# Redesigning an antibody Fv against an NlpC/P60 family protein

The starting design is an antibody Fv modelled against an NlpC/P60 family protein from Micrococcales, possibly a single domain of it. Nothing here was tested at the bench: all structures and effects on binding are computed.

Target sequence: MVAPPNGNVVQTAIAFARSQLGKPYVLGGAGPNTWDCSGLTMKAYAYAGVYIGAHSVNDQYYTARNKGQLVSYGAKQAGDLIFWGSGPGDFYHVGIYIGNGQMIAAPTEGDVVKVQSVWGSPWSQVARPSA

Starting design: VH: QVQLVQSGAEVKKPGSSVKVSCKASGYTFTSYEIHWVRQAPGQGLEWIGYIIPRNGYTEYNQKFKDKATITADESTNTAYMELSSLRSEDTAVYYCAREFLALEYWGQGTLVTVSS VL: DIQMTQSPSTLSASVGDRVTITCSASSSILYVHWYQQKPGKAPKLLIYTTSRLQSGVPARFSGSGSGTEFTLTISSLQPDDFATYYCHQDFSSPLTFGQGTKVEVK

Computed backbone of the complex, before any changes:
Amino acid sequence: MVAPPNGNVVQTAIAFARSQLGKPYVLGGAGPNTWDCSGLTMKAYAYAGVYIGAHSVNDQYYTARNKGQLVSYGAKQAGDLIFWGSGPGDFYHVGIYIGNGQMIAAPTEGDVVKVQSVWGSPWSQVARPSA
Amino acid sequence: QVQLVQSGAEVKKPGSSVKVSCKASGYTFTSYEIHWVRQAPGQGLEWIGYIIPRNGYTEYNQKFKDKATITADESTNTAYMELSSLRSEDTAVYYCAREFLALEYWGQGTLVTVSS
Amino acid sequence: DIQMTQSPSTLSASVGDRVTITCSASSSILYVHWYQQKPGKAPKLLIYTTSRLQSGVPARFSGSGSGTEFTLTISSLQPDDFATYYCHQDFSSPLTFGQGTKVEVK
């Protein structure tokens, strides 16, 4: 059974991510000026005092699984990490869910850190690092 | 334990170049940025730039864009900074530092003296 | 560029004094970091993200602030604390340090 989210951790991580809005996506970016998807999630939660895994989408999924922090996608809450890909070992994208069908993510080359609707077909589980 | 060990002091003539090394140990080298910071005699700290060792991505303070070249070698866990066309105002101690949310761990510094 | 301005530039103090150093950013930023440096040594991280102590840093050090105004406080100055202190922003490139505050023996 996954513990409920910690609201202070969630608010802190999301505040970090919001402070990065408009900064360019660069593959391998982990701040301060440029970000990729897993660099943004890693640093946002580190700012909140939570280790979520290394600078790798798959490692962040595995770290959550090892901590018992995976939750059904349908039960997602603000602060949860949403994954894209064909499964463990093949994830290529991660974003921070912020509620109401929206997330903050560093999406892809040529784009910027932004608030956007959750798109496509995300993986059937989310990670809840604040739990 | 995390350590950054830099190459020894250098004395150089104007117009020459120097390559300072920063050998990392005690952590996964490719997981953290390496920044370079200089300090001229009696002066404060000045950021030069950084590298992401995993893919070689660099960013520079515009002031140093034509002066410094930062590289990294994953096979030896070593970052490098080369300073070109040295002038007397390039005399400084040059530090490497590992970054995560802040510059957590620093090398011991490398004094580069440029004398005519 | 975001300019970081420290005040004072030099501070004379005695062991046991409460020491306060301020850092002003030229535009709003999320947080600052504070570094201590002794002559001939590399800077040492004291406080990151405004208020969090780096591992091994004594509890007499604290940080606070938001927006453009940030403060480093030493609650009771010890002999080991005579040094130069720098604030640092990494919100916007180029990353910049304050000019430094030297804390010296009164």

HC and LC denote the binder's heavy and light chains, numbered sequentially along each chain rather than by an antibody convention.

The Fv straddles loops and helices of the target. On the loop side, HC R54 forms a salt bridge with target D36, HC N55 hydrogen-bonds to the backbone of target L27, and HC E59 hydrogen-bonds to target N33. HC Y57 rests on target V26, and LC L95 on target P32. On the helical side, HC F100 and L101 lie against target K43 and A46, HC E99 pairs with that lysine, and LC L30 and Y31 cover target F16 and Y47.

Each variant is built from, and compared with, the best design so far, called the reference.

## HC E33S + HC Y50G + LC R52I

Predicted affinity is much lower, and the starting design remains the reference. HC E33 in CDR-H1 and HC Y50 in CDR-H2 only graze the target loop around G31 and P32, while LC R52 in CDR-L2 hydrogen-bonds to the backbone of target Y47. The variant has no reliable pose, so its contacts cannot be read. Isoleucine's side chain cannot form that bond, and glycine may leave a cavity, but neither replacement can be singled out.

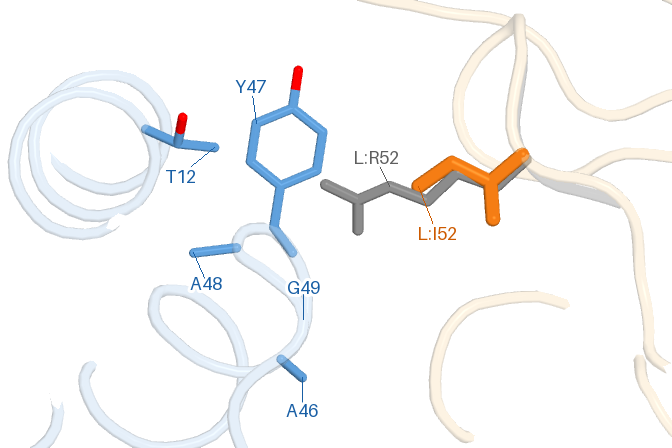
LC R52I near target A46, Y47 and G49, with the variant laid onto the earlier design's pose; the old side chain is gray, the new one orange and the target blue. These views use one predicted model apiece and draw its polar contacts as dashes; the text goes by what most predictions agree on, which may be fewer bonds.

## HC E33Q

This replacement is expected to enhance affinity, and it enters the reference. Where glutamate only brushes target A30, G31 and P32, glutamine hydrogen-bonds to the backbone of G31. The two side chains are nearly the same size, but the amide is neutral and can donate a hydrogen bond. It probably suits this uncharged stretch of loop better than a carboxylate does.

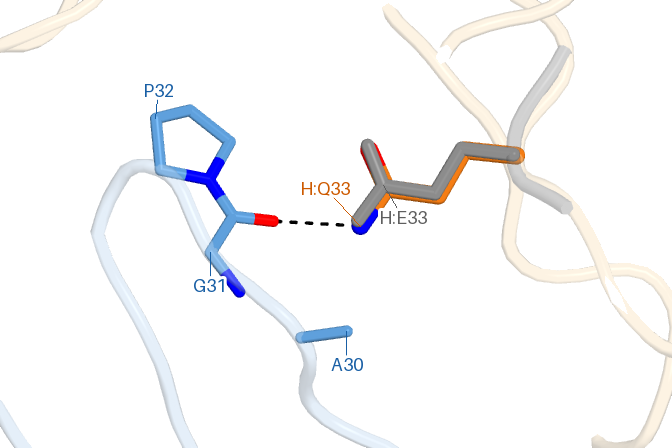
HC E33Q beside target A30, G31 and P32.

## HC F100G + LC L30W + LC T49Y

The predicted effect is positive, and all three replacements are carried forward. In CDR-L1, tryptophan keeps the contacts of LC L30 with target F16 and Y47 and extends to M1, P4, A15 and S19. In CDR-L2, LC Y49 covers target A46 as well as Y47. In CDR-H3, glycine gives up the packing of HC F100 against target M42, K43 and A46.

The pose shifts. HC I52, R54 and L101 gain packing on target G28, L27 and M42, respectively. HC Q33 loses its hydrogen bond, HC Y50 leaves target P32, and LC Y31 leaves target F16. Removing the phenyl ring may let the larger LC aromatics settle onto the helices, although the credit belongs to the set.

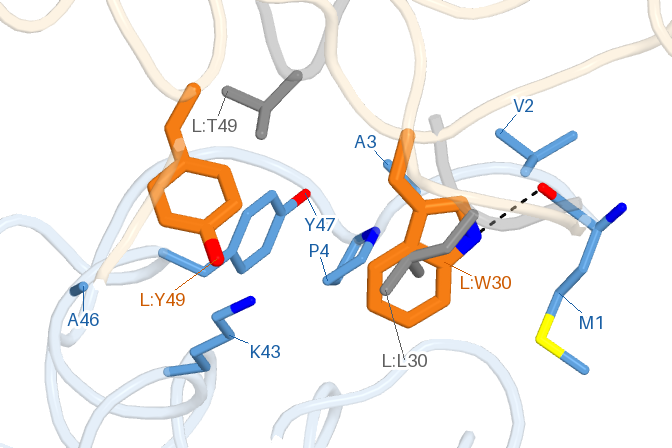
LC L30W + LC T49Y, with target M1, P4, K43, A46 and Y47 among the residues drawn.

## HC S31E

Predicted affinity is essentially unchanged, so the reference keeps serine. This CDR-H1 residue lightly touches target H55, and glutamate adds only a glancing contact with target S56. The position seems to lie at the rim, where a charge is tolerated but finds no firm partner.

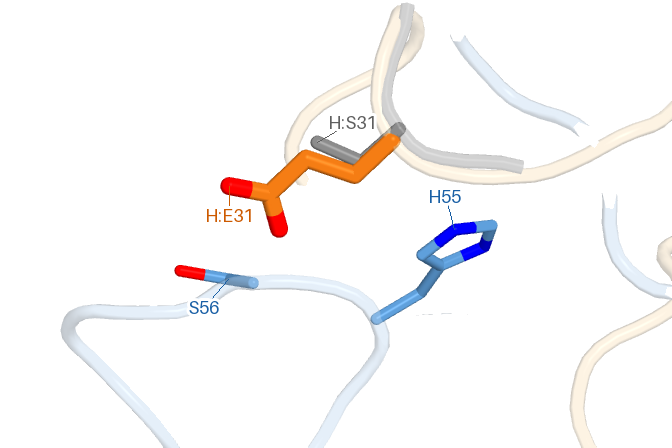
HC S31E beside target H55 and S56.

## LC Y48W + LC R52N

Predicted affinity is higher, and this variant becomes the reference. LC Y48, a framework residue next to CDR-L2, has no persistent target contact, whereas tryptophan lies against target A46 and G49. Such small residues leave room for a broad ring to approach the backbone. LC N52 gives up arginine's hydrogen bond to target Y47 and its packing on G49, and only skims the surface.

Elsewhere, HC Q33 gains a hydrogen bond to the backbone of target G28, and HC L101 trades target A46 for Y51. The shorter asparagine may make space for the tryptophan, but neither replacement is tested alone.

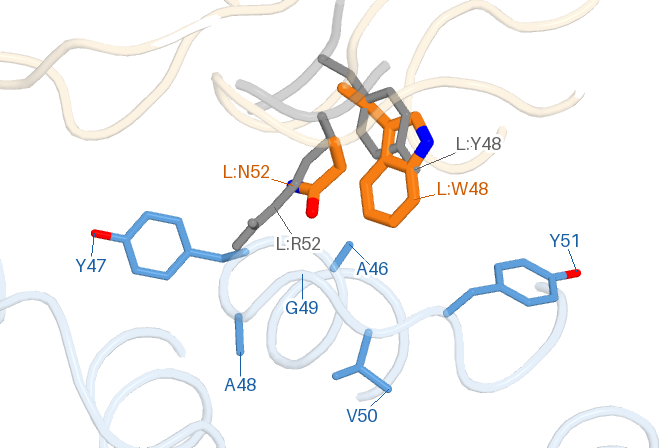
LC Y48W + LC R52N beside the target segment from A46 to Y51.

## HC Y32F + LC Y31E

The predicted effect is strongly negative, and the pair is discarded. HC Y32 in CDR-H1 packs against target H55, a contact that phenylalanine does not hold. LC E31 still meets target Y47, but it puts a charge where there was an aromatic ring. LC W48 also loses target G49. Either replacement, or both, could be responsible.

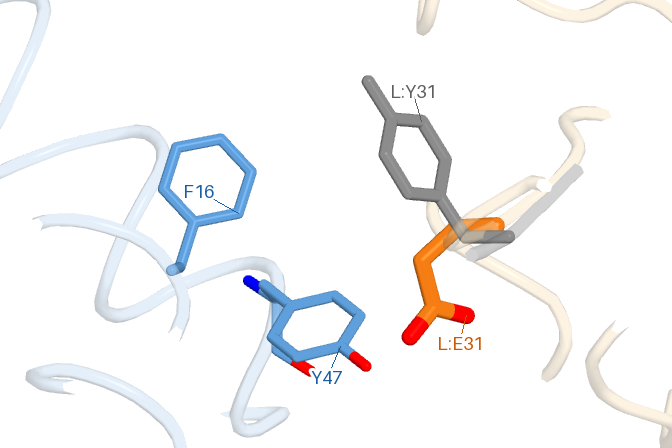
LC Y31E beside target F16 and Y47.

## HC T30K + HC Q33F + LC W30F

This combination is expected to reduce affinity sharply, and the reference stands. No dependable pose emerges, so only the old contacts offer clues. HC T30 has no lasting contact to lose. Phenylalanine cannot reproduce the hydrogen bond from HC Q33 to target G28, and it offers less surface than LC W30 to target A15, F16, S19 and Y47. Changes on both sides of the interface may therefore contribute.

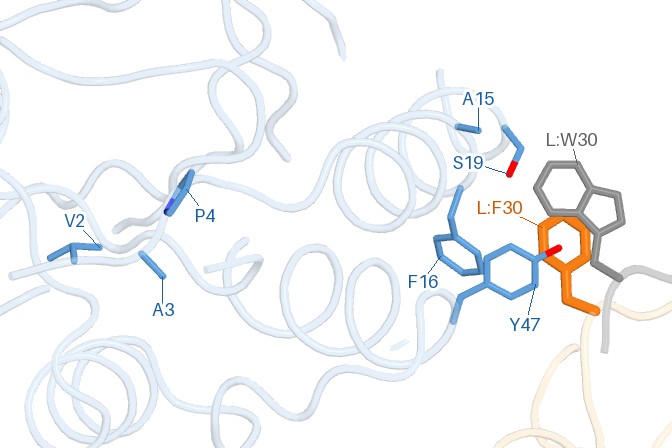
LC W30F, with target A15, F16, S19 and Y47 among the residues drawn.

## HC I52L

Predicted affinity is lower, and isoleucine stays. Both isomers at this CDR-H2 position pack against target G28, but with leucine present HC Q33 loses its hydrogen bond to the same glycine. Moving the branch point of the side chain may disturb the close fit that this bond needs.

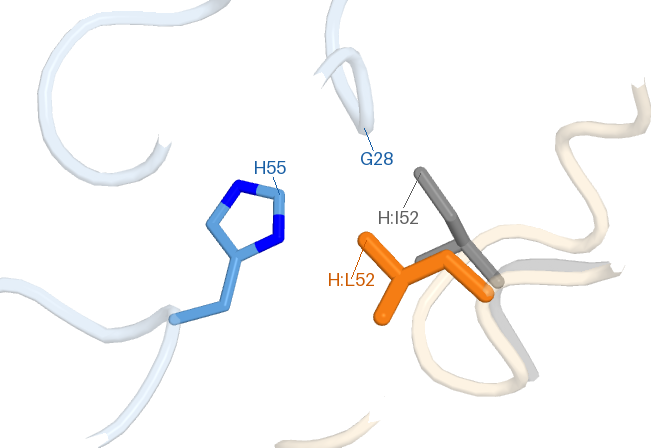
HC I52L with target G28 and H55, the old binder laid onto the new pose.

## HC G100Q + LC W30T + LC W48P

Predicted affinity falls steeply, and none of these replacements is kept. HC Q100 reaches target A54, whereas glycine only brushes M42 and K43. However, LC T30 retains just target Y47 from the tryptophan's broad footprint, and LC P48 loses target A46 and G49. The loss of both indole rings is a plausible cause, and proline may also strain the framework.

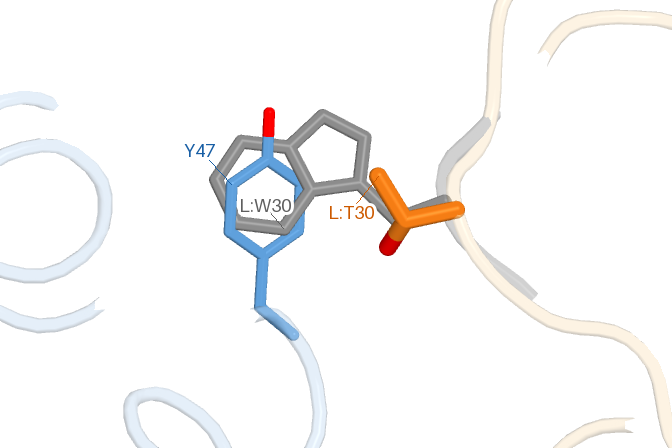
LC W30T beside target Y47, with the old binder laid onto the new pose.

## HC Y32F + LC Y31V

A large reduction in affinity is expected, leaving the reference as it is. HC F32 only grazes target A54 and H55, where tyrosine packs against H55. LC V31 keeps contact with target Y47, and LC W48 again loses target G49. Valine is uncharged, so charge at LC position 31 cannot explain both this result and that of the glutamate variant. Both share HC Y32F and both lose the ring of LC Y31, so these causes cannot be separated.

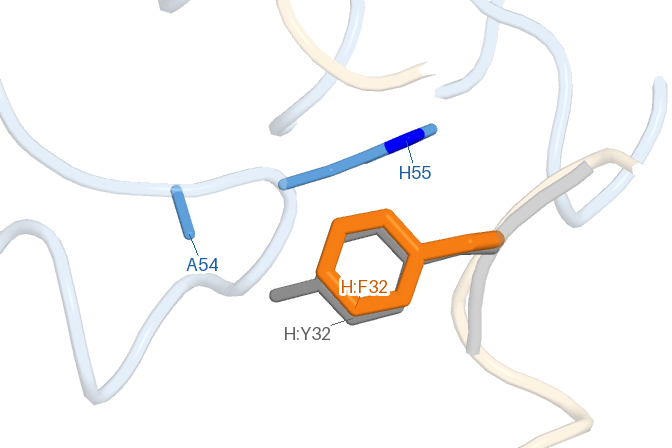
HC Y32F beside target A54 and H55.

## LC W30F + LC Y31F

The predicted effect is strongly negative, and the variant is set aside. LC F30 touches the same target residues as tryptophan and adds a backbone hydrogen bond to Y47, while LC F31 adds target F16 to its contact with Y47. These local contacts do not explain the result.

The changes farther away may matter more. HC Y57 gains target T34 and HC L101 moves from target Y51 to K43, while HC Q33 loses its bond to target G28 and LC W48 loses target G49.

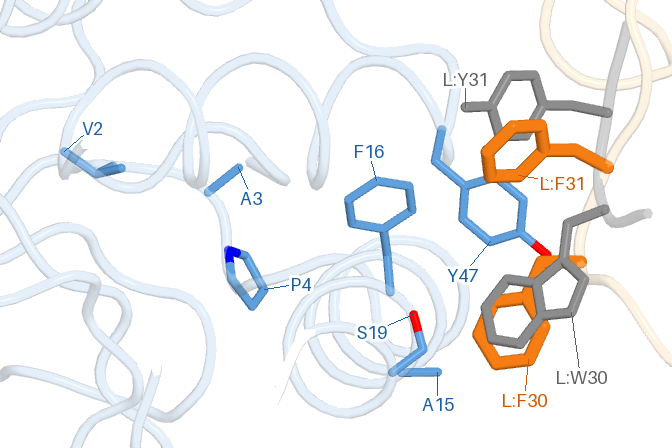
LC W30F + LC Y31F, with target A15, F16, S19 and Y47 among the residues drawn.

## HC Y32P + LC Y49T

These replacements are expected to reduce affinity and are not retained. Proline loses the contact of HC Y32 with target H55. LC T49 still meets target A46 and Y47 and hydrogen-bonds to the backbone of A46, but it lacks tyrosine's packing on K43. That lysine now forms a salt bridge with LC D90. The new polar contacts apparently fail to make up for the two lost rings, though proline could also distort CDR-H1.

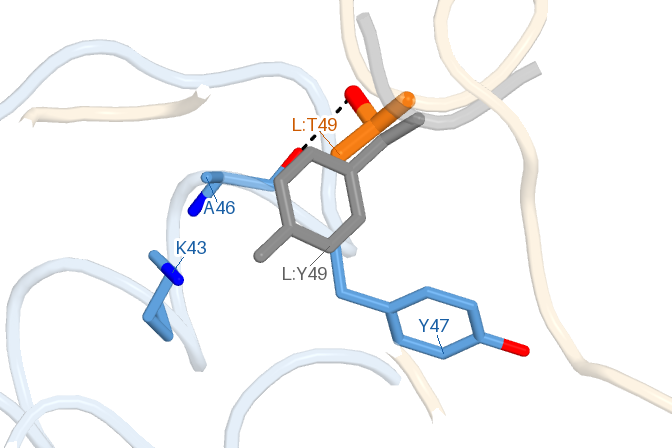
LC Y49T beside target K43, A46 and Y47.

## LC Y31W + LC S92N + LC S93R

Predicted affinity is lower, so the reference is unchanged. LC W31 reaches target F16 as well as Y47, but LC W30 loses F16. In CDR-L3, LC N92 only skims target P32, as serine does. LC R93 turns a light touch on target N33 into packing, while HC E59 loses both its hydrogen bond and its packing there. The larger side chains may simply displace established partners.

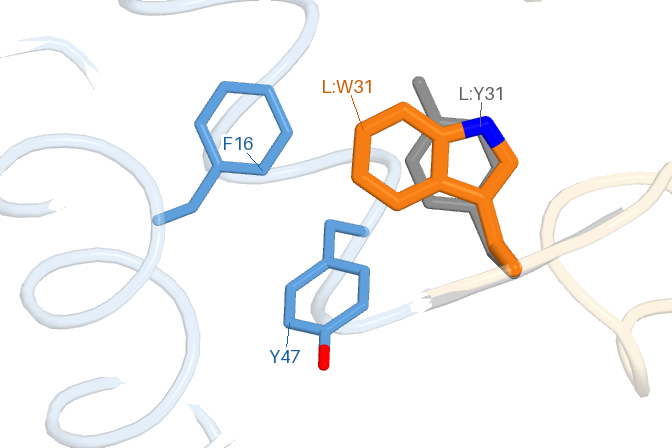
LC Y31W beside target F16 and Y47.

## HC R54K

The predicted effect is neutral, and arginine is retained. In the reference, this CDR-H2 residue packs against target L27 and no longer forms the starting salt bridge with target D36. Lysine makes the same contact, probably because it also has a long aliphatic stem.

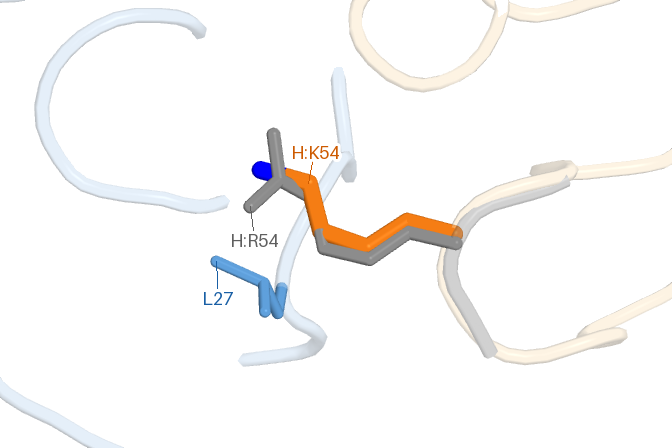
HC R54K beside target L27.

## The resulting design

The best design carries HC E33Q + HC F100G + LC L30W + LC Y48W + LC T49Y + LC R52N. Its predicted affinity is far higher than that of the starting design, and its interface is modelled with confidence.

Final design: VH: QVQLVQSGAEVKKPGSSVKVSCKASGYTFTSYQIHWVRQAPGQGLEWIGYIIPRNGYTEYNQKFKDKATITADESTNTAYMELSSLRSEDTAVYYCAREGLALEYWGQGTLVTVSS VL: DIQMTQSPSTLSASVGDRVTITCSASSSIWYVHWYQQKPGKAPKLLIWYTSNLQSGVPARFSGSGSGTEFTLTISSLQPDDFATYYCHQDFSSPLTFGQGTKVEVK

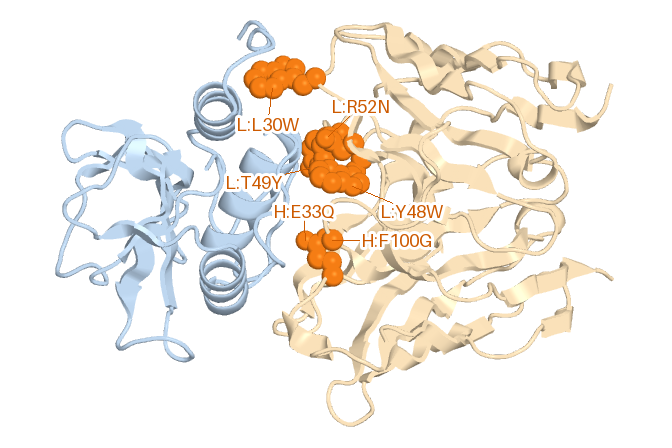
The whole final complex, with the target pale blue, the binder pale orange and side chains that differ from the start as orange spheres.

## What this target wants from a binder

On the helical side, the predictions favor broad aromatic side chains: LC W30 over target A15, F16, S19 and Y47, LC Y31 on Y47, LC W48 on A46 and G49, and LC Y49 on K43, A46 and Y47. These accompany glycine at HC 100, asparagine at LC 52, and the packing of HC L101 on target M42 and Y51. The support for these choices comes from combined replacements.

On the loop side, they favor close fit and hydrogen bonds to the backbone. Glutamine over glutamate at HC 33 and isoleucine over leucine at HC 52, both facing target G28, are each supported by a single replacement. The model also retains HC N55 at target L27, HC Y57 at V26, HC E59 at N33, LC L95 at P32, and HC Y32 and E99 at H55. HC 31 tolerates serine or glutamate, and HC 54 arginine or lysine.

The predictions argue against shrinking the LC aromatics, replacing HC Y32 or LC Y31, and adding bulk that displaces a neighbor. A new local contact is no guarantee of higher predicted affinity, especially when an established one is lost elsewhere.